# Changes to a nanobody modeled against an HTH cro/C1-type protein

The target was an HTH cro/C1-type domain-containing protein from Actinomycetota.

Target sequence: MAKSTKVVGLDWLYRKMDEHEYSSLQAVAEACDLNRGNLYRYFTFETRPSIEVLPKLCSGLNASPLEVLTALGIQFD

Starting nanobody, numbered sequentially along the chain: DVQLVESGGGLVQPGGSLRLSCAYSGSDLRNAGYDWYRQAPGKERELVAGISSKRSTGADSTNYADSVKGRFTISRDSAKNTVYLQMNSLKPEDTAVYYCNALWELYRVAGMYWGQGTQVTVSS

A model of the two together, with the target as the first chain:
Amino acid sequence: MAKSTKVVGLDWLYRKMDEHEYSSLQAVAEACDLNRGNLYRYFTFETRPSIEVLPKLCSGLNASPLEVLTALGIQFD
Amino acid sequence: DVQLVESGGGLVQPGGSLRLSCAYSGSDLRNAGYDWYRQAPGKERELVAGISSKRSTGADSTNYADSVKGRFTISRDSAKNTVYLQMNSLKPEDTAVYYCNALWELYRVAGMYWGQGTQVTVSS
């Protein structure tokens, strides 16, 4: 009946934070060497990050490029 | 209830300086981080500078867009509930509406607040 949806956006980010024991968005931002406000805007889909942000997210969150792009709302068909 | 009020904008010649202020109020902002964004006509709002406290040291952590590094300085006076943006060596491309922004976070709940903006115009 209801389709299972992928975890994306802030929900995905909070799950990754639990995996890495990051206590806050500020801690994630520091780990990824990103601005905390922009991090929030990326995962609330208010703005799209530049391609140069992707390696930082992958490294800081130990996630694959595909996983990160999916979390940012990019659909692969 | 949260309020952010920007001030200090105006018209300035290239090479000049301005200091923007962002006065904030509201109990939910005690642990917020603060950013300055700017938006020129027809462009997306872009990060200029941000300031927050490092958890490990309690010292302020700052970051800057490449286009303003070395010219702009963000700072904070917590006793006055005010964040500042000192803008030196201003260029015509710095012309924009500048917005103060606060991001608070508590127990996996976050919210972002914007001020009304202050116009900065750099023109000869």

All structures and binding outcomes here were computed, and none was measured.

## CDR3 and neighboring loops

Step 1 made Leu103→Phe/Glu105→Phe in the binder's CDR3. Leu103 had packed against target Arg36 and Tyr40, with a backbone hydrogen bond to Arg36. Glu105 had rested on target Ser24 and Leu25 and hydrogen-bonded to the Leu25 backbone. Predicted engagement of the target waned sharply, and no reliable pose emerged. The two rings may have crowded the site, and phenylalanine could not replace the carboxylate.

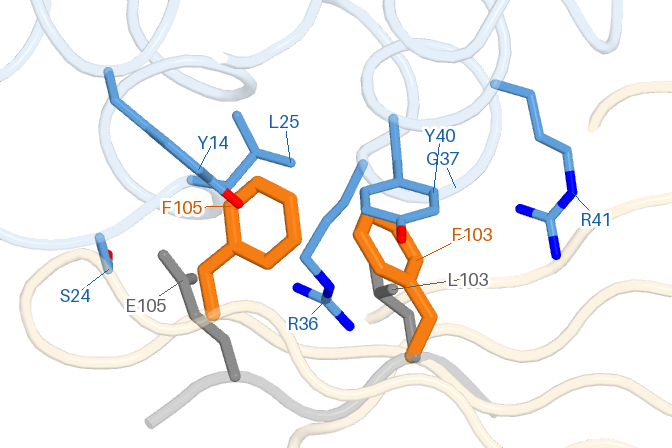
Leu103→Phe/Glu105→Phe near target Leu25, Arg36 and Tyr40, with old side chains gray, new ones orange and target residues blue. Throughout, dashed lines are the polar contacts of just the one model drawn; the text goes by what most predictions agree on, which may be fewer bonds.

Step 2 applied Asp35→Tyr/Glu105→Met/Arg108→Met to the starting design. Asp35, in CDR1, had hydrogen-bonded to target Asn35, and Glu105 to the target's Leu25 backbone. Arg108, in CDR3, had lain against target Tyr14 and Met17, formed a salt bridge with Asp18 and bonded to the Tyr22 and Ser23 backbone. These changes greatly lowered predicted affinity and left the pose uncertain. Losing three polar anchors together was a plausible cause.

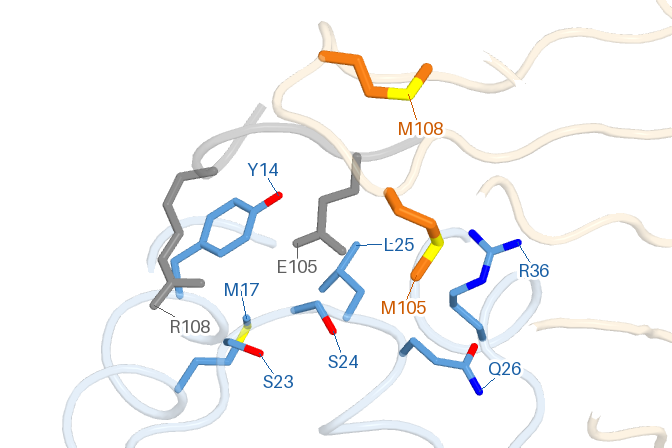
Glu105→Met and Arg108→Met, superposed on the earlier pose, near target Tyr14, Met17 and Leu25.

Step 3 made Ala59→Asn/Val109→Leu. Ala59, in CDR2, had no lasting target contact, and Val109, in CDR3, only grazed target Tyr14. With both in the binder, predicted affinity rose, and the variant became the running best. Asn59 stayed clear of the target and Leu109 still only grazed Tyr14, so contacts did not explain the gain.

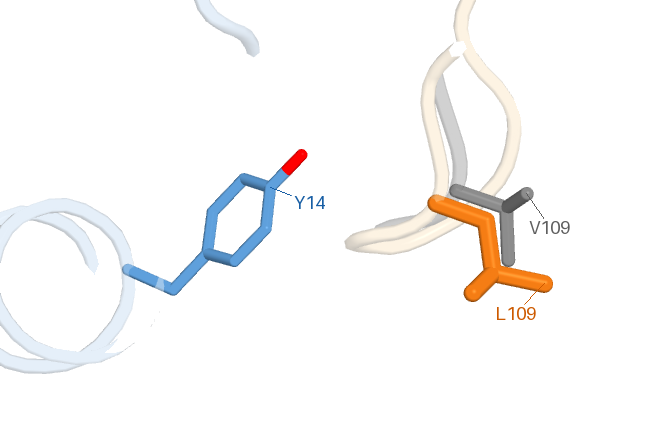
Val109→Leu beside target Tyr14.

Step 4 made Tyr34→Glu/Arg108→Met. Tyr34, in CDR1, had brushed target Arg36, while Arg108 bridged to target Asp18 and lay on Tyr14 and Met17. This pair greatly weakened the modeled interaction, leaving no dependable pose. Methionine could supply packing at 108 but not arginine's polar bonds, although the Tyr34 change may also have mattered.

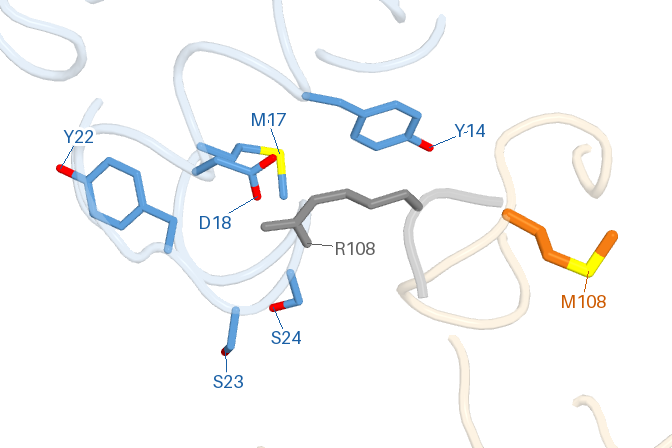
Arg108→Met, superposed on the earlier pose, near target Tyr14, Met17 and Asp18.

Step 5 made Tyr34→Phe/Gly50→Arg/Leu103→Ile. Tyr34 and the CDR2 residue Gly50 had lightly touched target Arg36 and Asn35, respectively, and Leu103 had packed on target Arg36 and Tyr40. When the variant was modeled, the complex was strongly destabilized and its pose unresolved. A long cation replacing glycine may have fitted poorly near the target's Arg36, and branching at 103 may have disturbed packing.

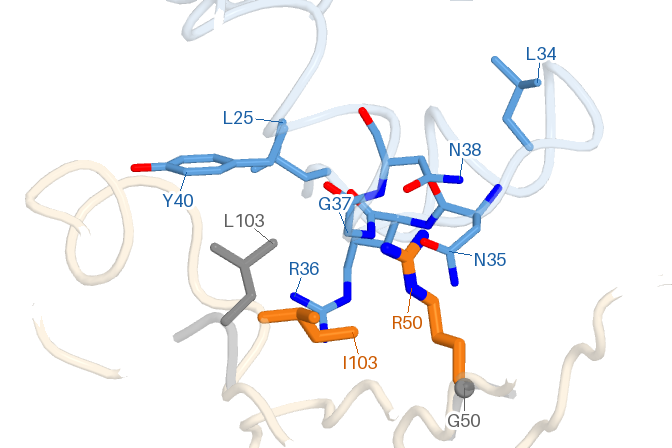
Gly50→Arg and Leu103→Ile, superposed on the earlier pose, near target Asn35, Arg36 and Tyr40.

## The target's Tyr14–Asp18 helix and Ser24–Gln26 segment

Step 6 made Ser52→Gln/Tyr107→Arg/Arg108→Tyr. Ser52, in CDR2, had hydrogen-bonded to target Gln26. Tyr107, in CDR3, had no stable contact, and Arg108 held the target's Tyr14, Met17 and Asp18. Predicted engagement intensified, making this the running best. Tyr108 packed on all three helix residues and hydrogen-bonded to Asp18. Arg107 skimmed target Tyr14 and Met17, Gln52 skimmed Gln26, and binder Glu105 gained a bond to the Gln26 backbone. Tyrosine plausibly suited this partly nonpolar patch by offering both a ring and a donor, but its contribution was not isolated.

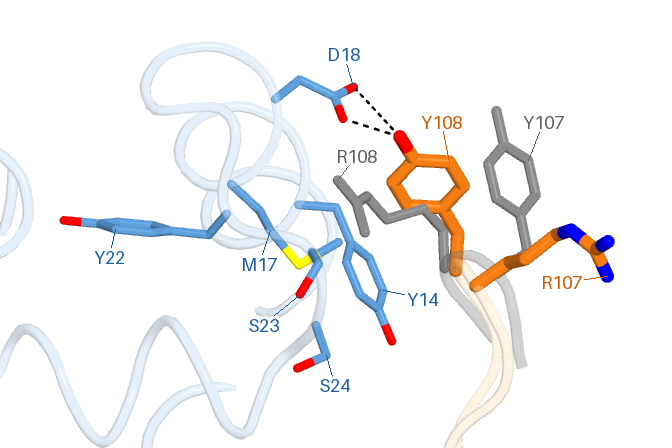
Tyr107→Arg and Arg108→Tyr against target Tyr14, Met17 and Asp18.

Step 7 made Glu105→Met/Ala110→Ile in CDR3. Glu105 by now bonded to the backbone of target Leu25 and Gln26 and formed a salt bridge with Arg36, while Ala110 packed on target Tyr40. Introducing the pair sharply lowered predicted affinity, with no convincing pose. A carboxylate suits exposed backbone amides and a nearby arginine, which methionine probably could not satisfy. Isoleucine may also have been too bulky against Tyr40.

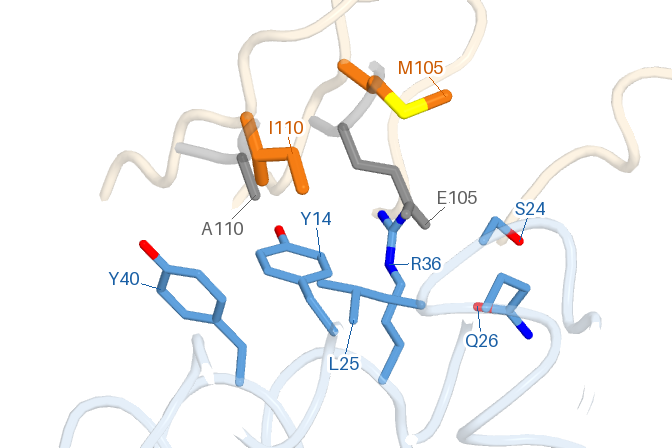
Glu105→Met/Ala110→Ile, superposed on the earlier pose, near target Leu25, Gln26, Arg36 and Tyr40.

Step 8 made Gln52→Asn/Leu103→Met. Gln52 had only brushed target Gln26, and Leu103 had packed on target Arg36 and Tyr40. Predicted affinity held, and the running best was retained. Asn52 packed on Gln26, and Met103 kept leucine's packing and backbone bond, perhaps because its flexible chain fitted the same space. Binder Arg107 gained packing on target Met17, a salt bridge with Asp18 and a bond to the Tyr22 backbone, without net benefit.

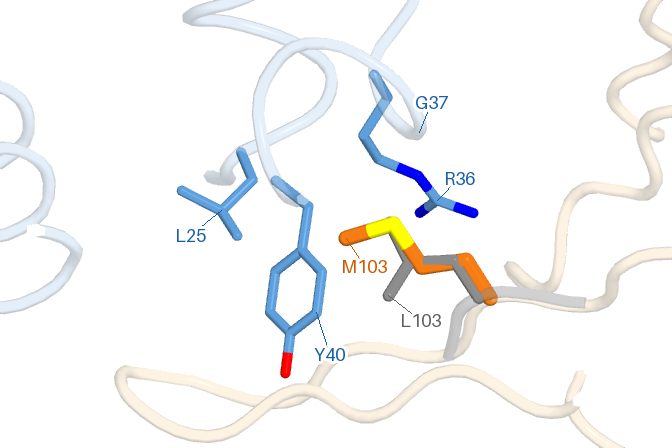
Leu103→Met near target Leu25, Arg36, Gly37 and Tyr40.

Step 9 made Arg55→Gly in CDR2. Arg55 had hydrogen-bonded to target Ser23 at the start but no longer held a steady contact. The change left the predicted interaction essentially alone and was not kept. Gly55 likewise made no lasting contact, although binder Gln52 gained a hydrogen bond to target Arg36. The arginine appeared dispensable.

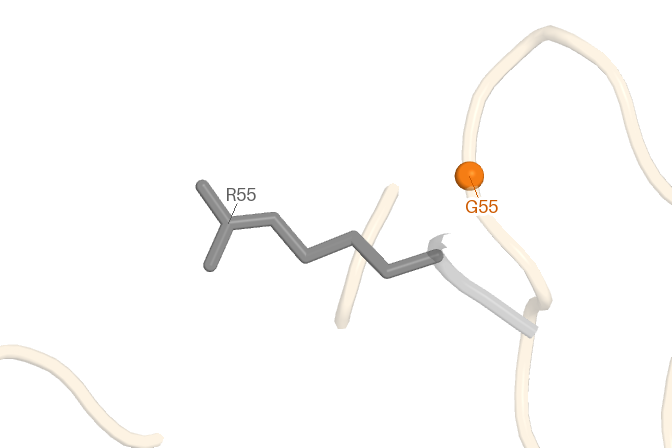
Arg55→Gly, with no target residue close enough to be drawn.

Step 10 made Glu105→Ile/Met112→Tyr in CDR3. Glu105 had engaged target Ser24, Leu25, Gln26 and Arg36, and Met112 had lain across target Gly37, Tyr40 and Arg41. The modeled complex was severely destabilized and lacked a trustworthy pose. Loss of the carboxylate was again a likely cause, though a rigid ring at 112 may also have fitted the helix poorly.

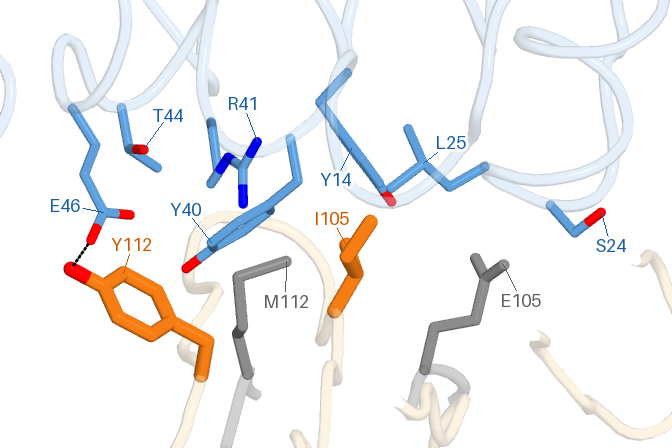
Glu105→Ile/Met112→Tyr near target Ser24, Leu25, Tyr40 and Arg41.

## CDR1 and the margins of the interface

Step 11 made Asp28→Ile at a CDR1 position with no persistent target contact. Predicted engagement intensified, and the variant became the running best. Ile28 also stayed off the target. Binder Gln52 gained a hydrogen bond to target Arg36, but that bond had appeared in step 9 without benefit. The effect may have been indirect, through loop shape or charge.

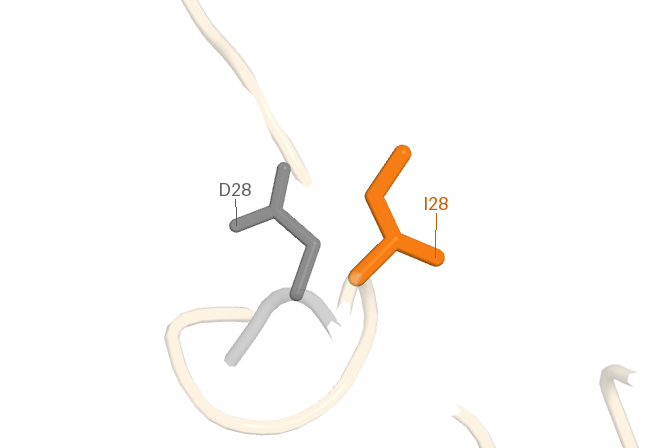
Asp28→Ile, with no target residue close enough to be drawn.

Step 12 made Leu103→Ala/Tyr108→Phe. Leu103 had packed on target Arg36 and Tyr40, and Tyr108 had covered target Tyr14, Met17 and Asp18, hydrogen-bonding to Asp18. These changes greatly lowered predicted affinity, and no pose was well supported. Alanine probably left a gap and phenylalanine lacked the hydroxyl, but the two effects could not be separated.

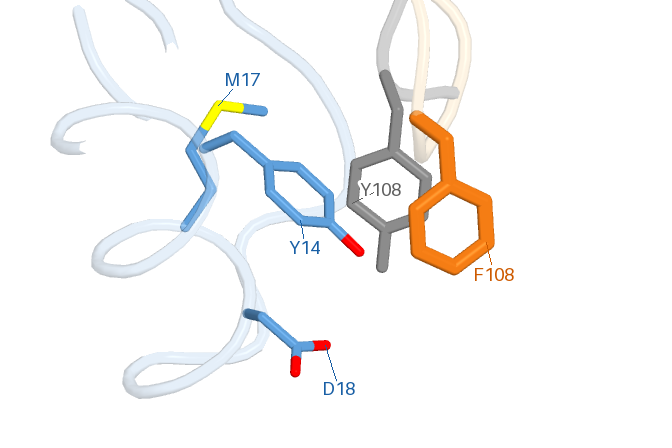
Tyr108→Phe beside target Tyr14, Met17 and Asp18.

Step 13 made Gly33→Leu in CDR1. Gly33 had formed a backbone hydrogen bond to target Arg36 in the starting design and now touched it only lightly. With leucine in place, predicted affinity fell steeply and the pose became uncertain. The position may have lacked room for a side chain or required a backbone conformation that favors glycine.

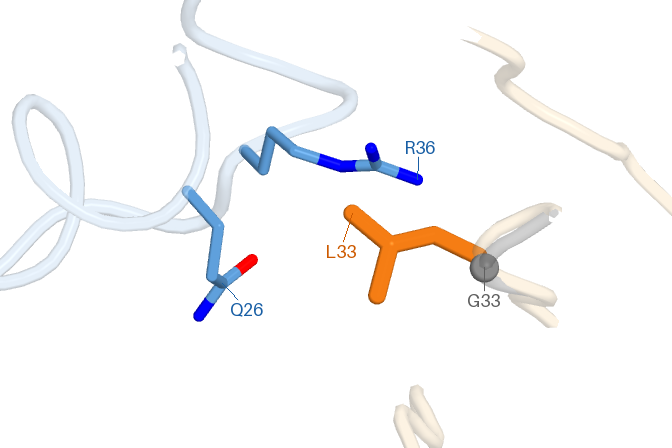
Gly33→Leu, superposed on the earlier pose, near target Gln26 and Arg36.

Step 14 made Arg55→Gly/Gly111→Leu. Arg55 had no steady contact, and Gly111, in CDR3, had grazed target Tyr40. The pair strengthened the predicted interaction and was carried into the running best. Neither new residue held a contact, leaving the gain unexplained. Arg55→Gly alone had been neutral in an earlier design, which suggested, without establishing, a role for Leu111.

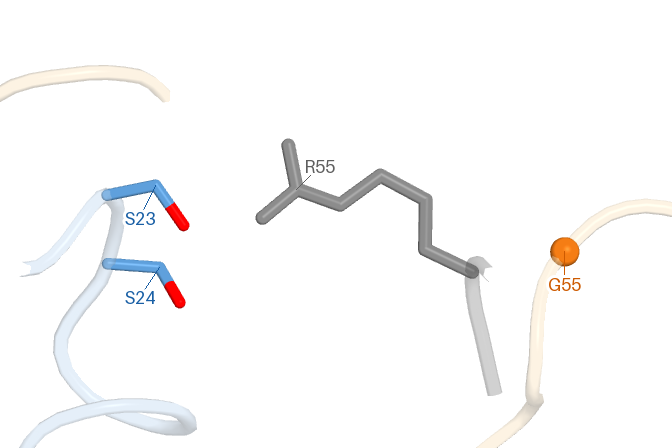
Arg55→Gly near target Ser23 and Ser24.

Step 15 made Ile28→Asp/Gln52→Tyr/Tyr108→Arg. Ile28 had been off the target, Gln52 had packed on target Gln26, and Tyr108 had packed along the target's Tyr14–Asp18 helix and bonded to Asp18. When modeled, the complex was strongly destabilized. Asp28 made no steady contact, Tyr52 packed on target Gln26 and Arg36, and Arg108 regained its packing, Asp18 salt bridge and Tyr22 backbone bond. Binder Glu105, however, lost its bond to the Gln26 backbone. That loss and the reversal of step 11 may have outweighed the new contacts.

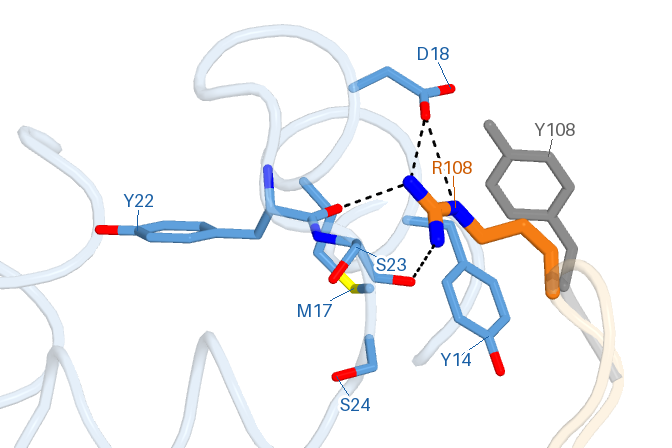
Tyr108→Arg near target Tyr14, Met17, Asp18 and Tyr22.

Step 16 made Gly33→Ser, again where the glycine lightly touched target Arg36. Predicted engagement waned sharply, with no reliable pose. That a small polar residue fared as poorly as leucine suggested a need for glycine itself, whether for space or backbone geometry.

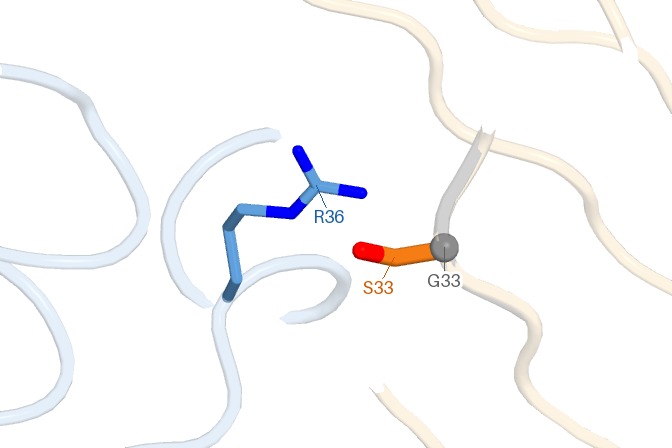
Gly33→Ser, superposed on the earlier pose, beside target Arg36.

## The resulting design

The best design overall came from step 14 and carried Asp28→Ile/Ser52→Gln/Arg55→Gly/Ala59→Asn/Tyr107→Arg/Arg108→Tyr/Val109→Leu/Gly111→Leu. It was predicted to bind far better than the starting nanobody, with a confidently modeled interface.

Final sequence: DVQLVESGGGLVQPGGSLRLSCAYSGSILRNAGYDWYRQAPGKERELVAGIQSKGSTGNDSTNYADSVKGRFTISRDSAKNTVYLQMNSLKPEDTAVYYCNALWELRYLALMYWGQGTQVTVSS

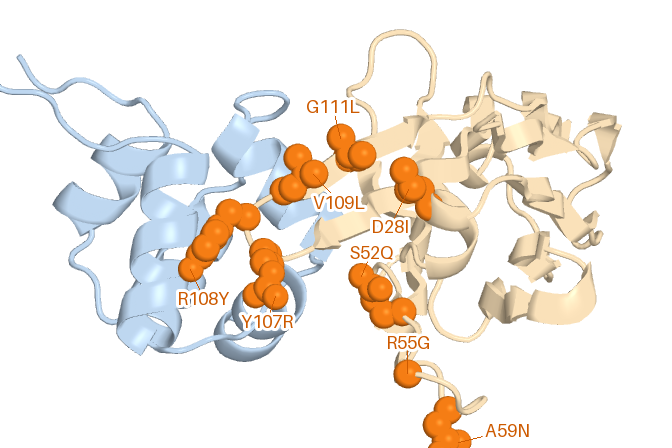
The whole final complex, with the target pale blue, the binder pale orange and side chains that differ from the start as orange spheres.

## What the target favored

The predictions favored a CDR3 that combined polar anchors with fitted nonpolar packing. Binder Glu105 supplied a carboxylate for the target's Leu25–Gln26 backbone and Arg36. Tyr108 supplied a ring for target Tyr14 and Met17 and a donor for Asp18. Leucine at 103, or methionine in one variant, packed on target Arg36 and Tyr40, while the small Ala110 and flexible Met112 covered the Tyr40 face.

Outside CDR3, binder Asp35 and Asn63 hydrogen-bonded to target Asn35, binder Tyr37 bonded to Asn38, and binder Leu47 packed on both. The binder's Tyr37 and Trp114 lay against target Arg41, its Gln52 rested on Gln26, and its Lys54 paired with Glu30. Most of these positions were never varied.

The clearest thing to avoid was a side chain at binder position 33, where both single changes sharply reduced predicted binding. The models also disfavored nonpolar residues at 105, side chains lacking a donor at 108, and phenylalanine, isoleucine or alanine at 103, although these were tested only alongside other changes. Several predicted gains, most clearly that from Ile28, arose at positions with little or no target contact, and additional contacts did not by themselves make a better design.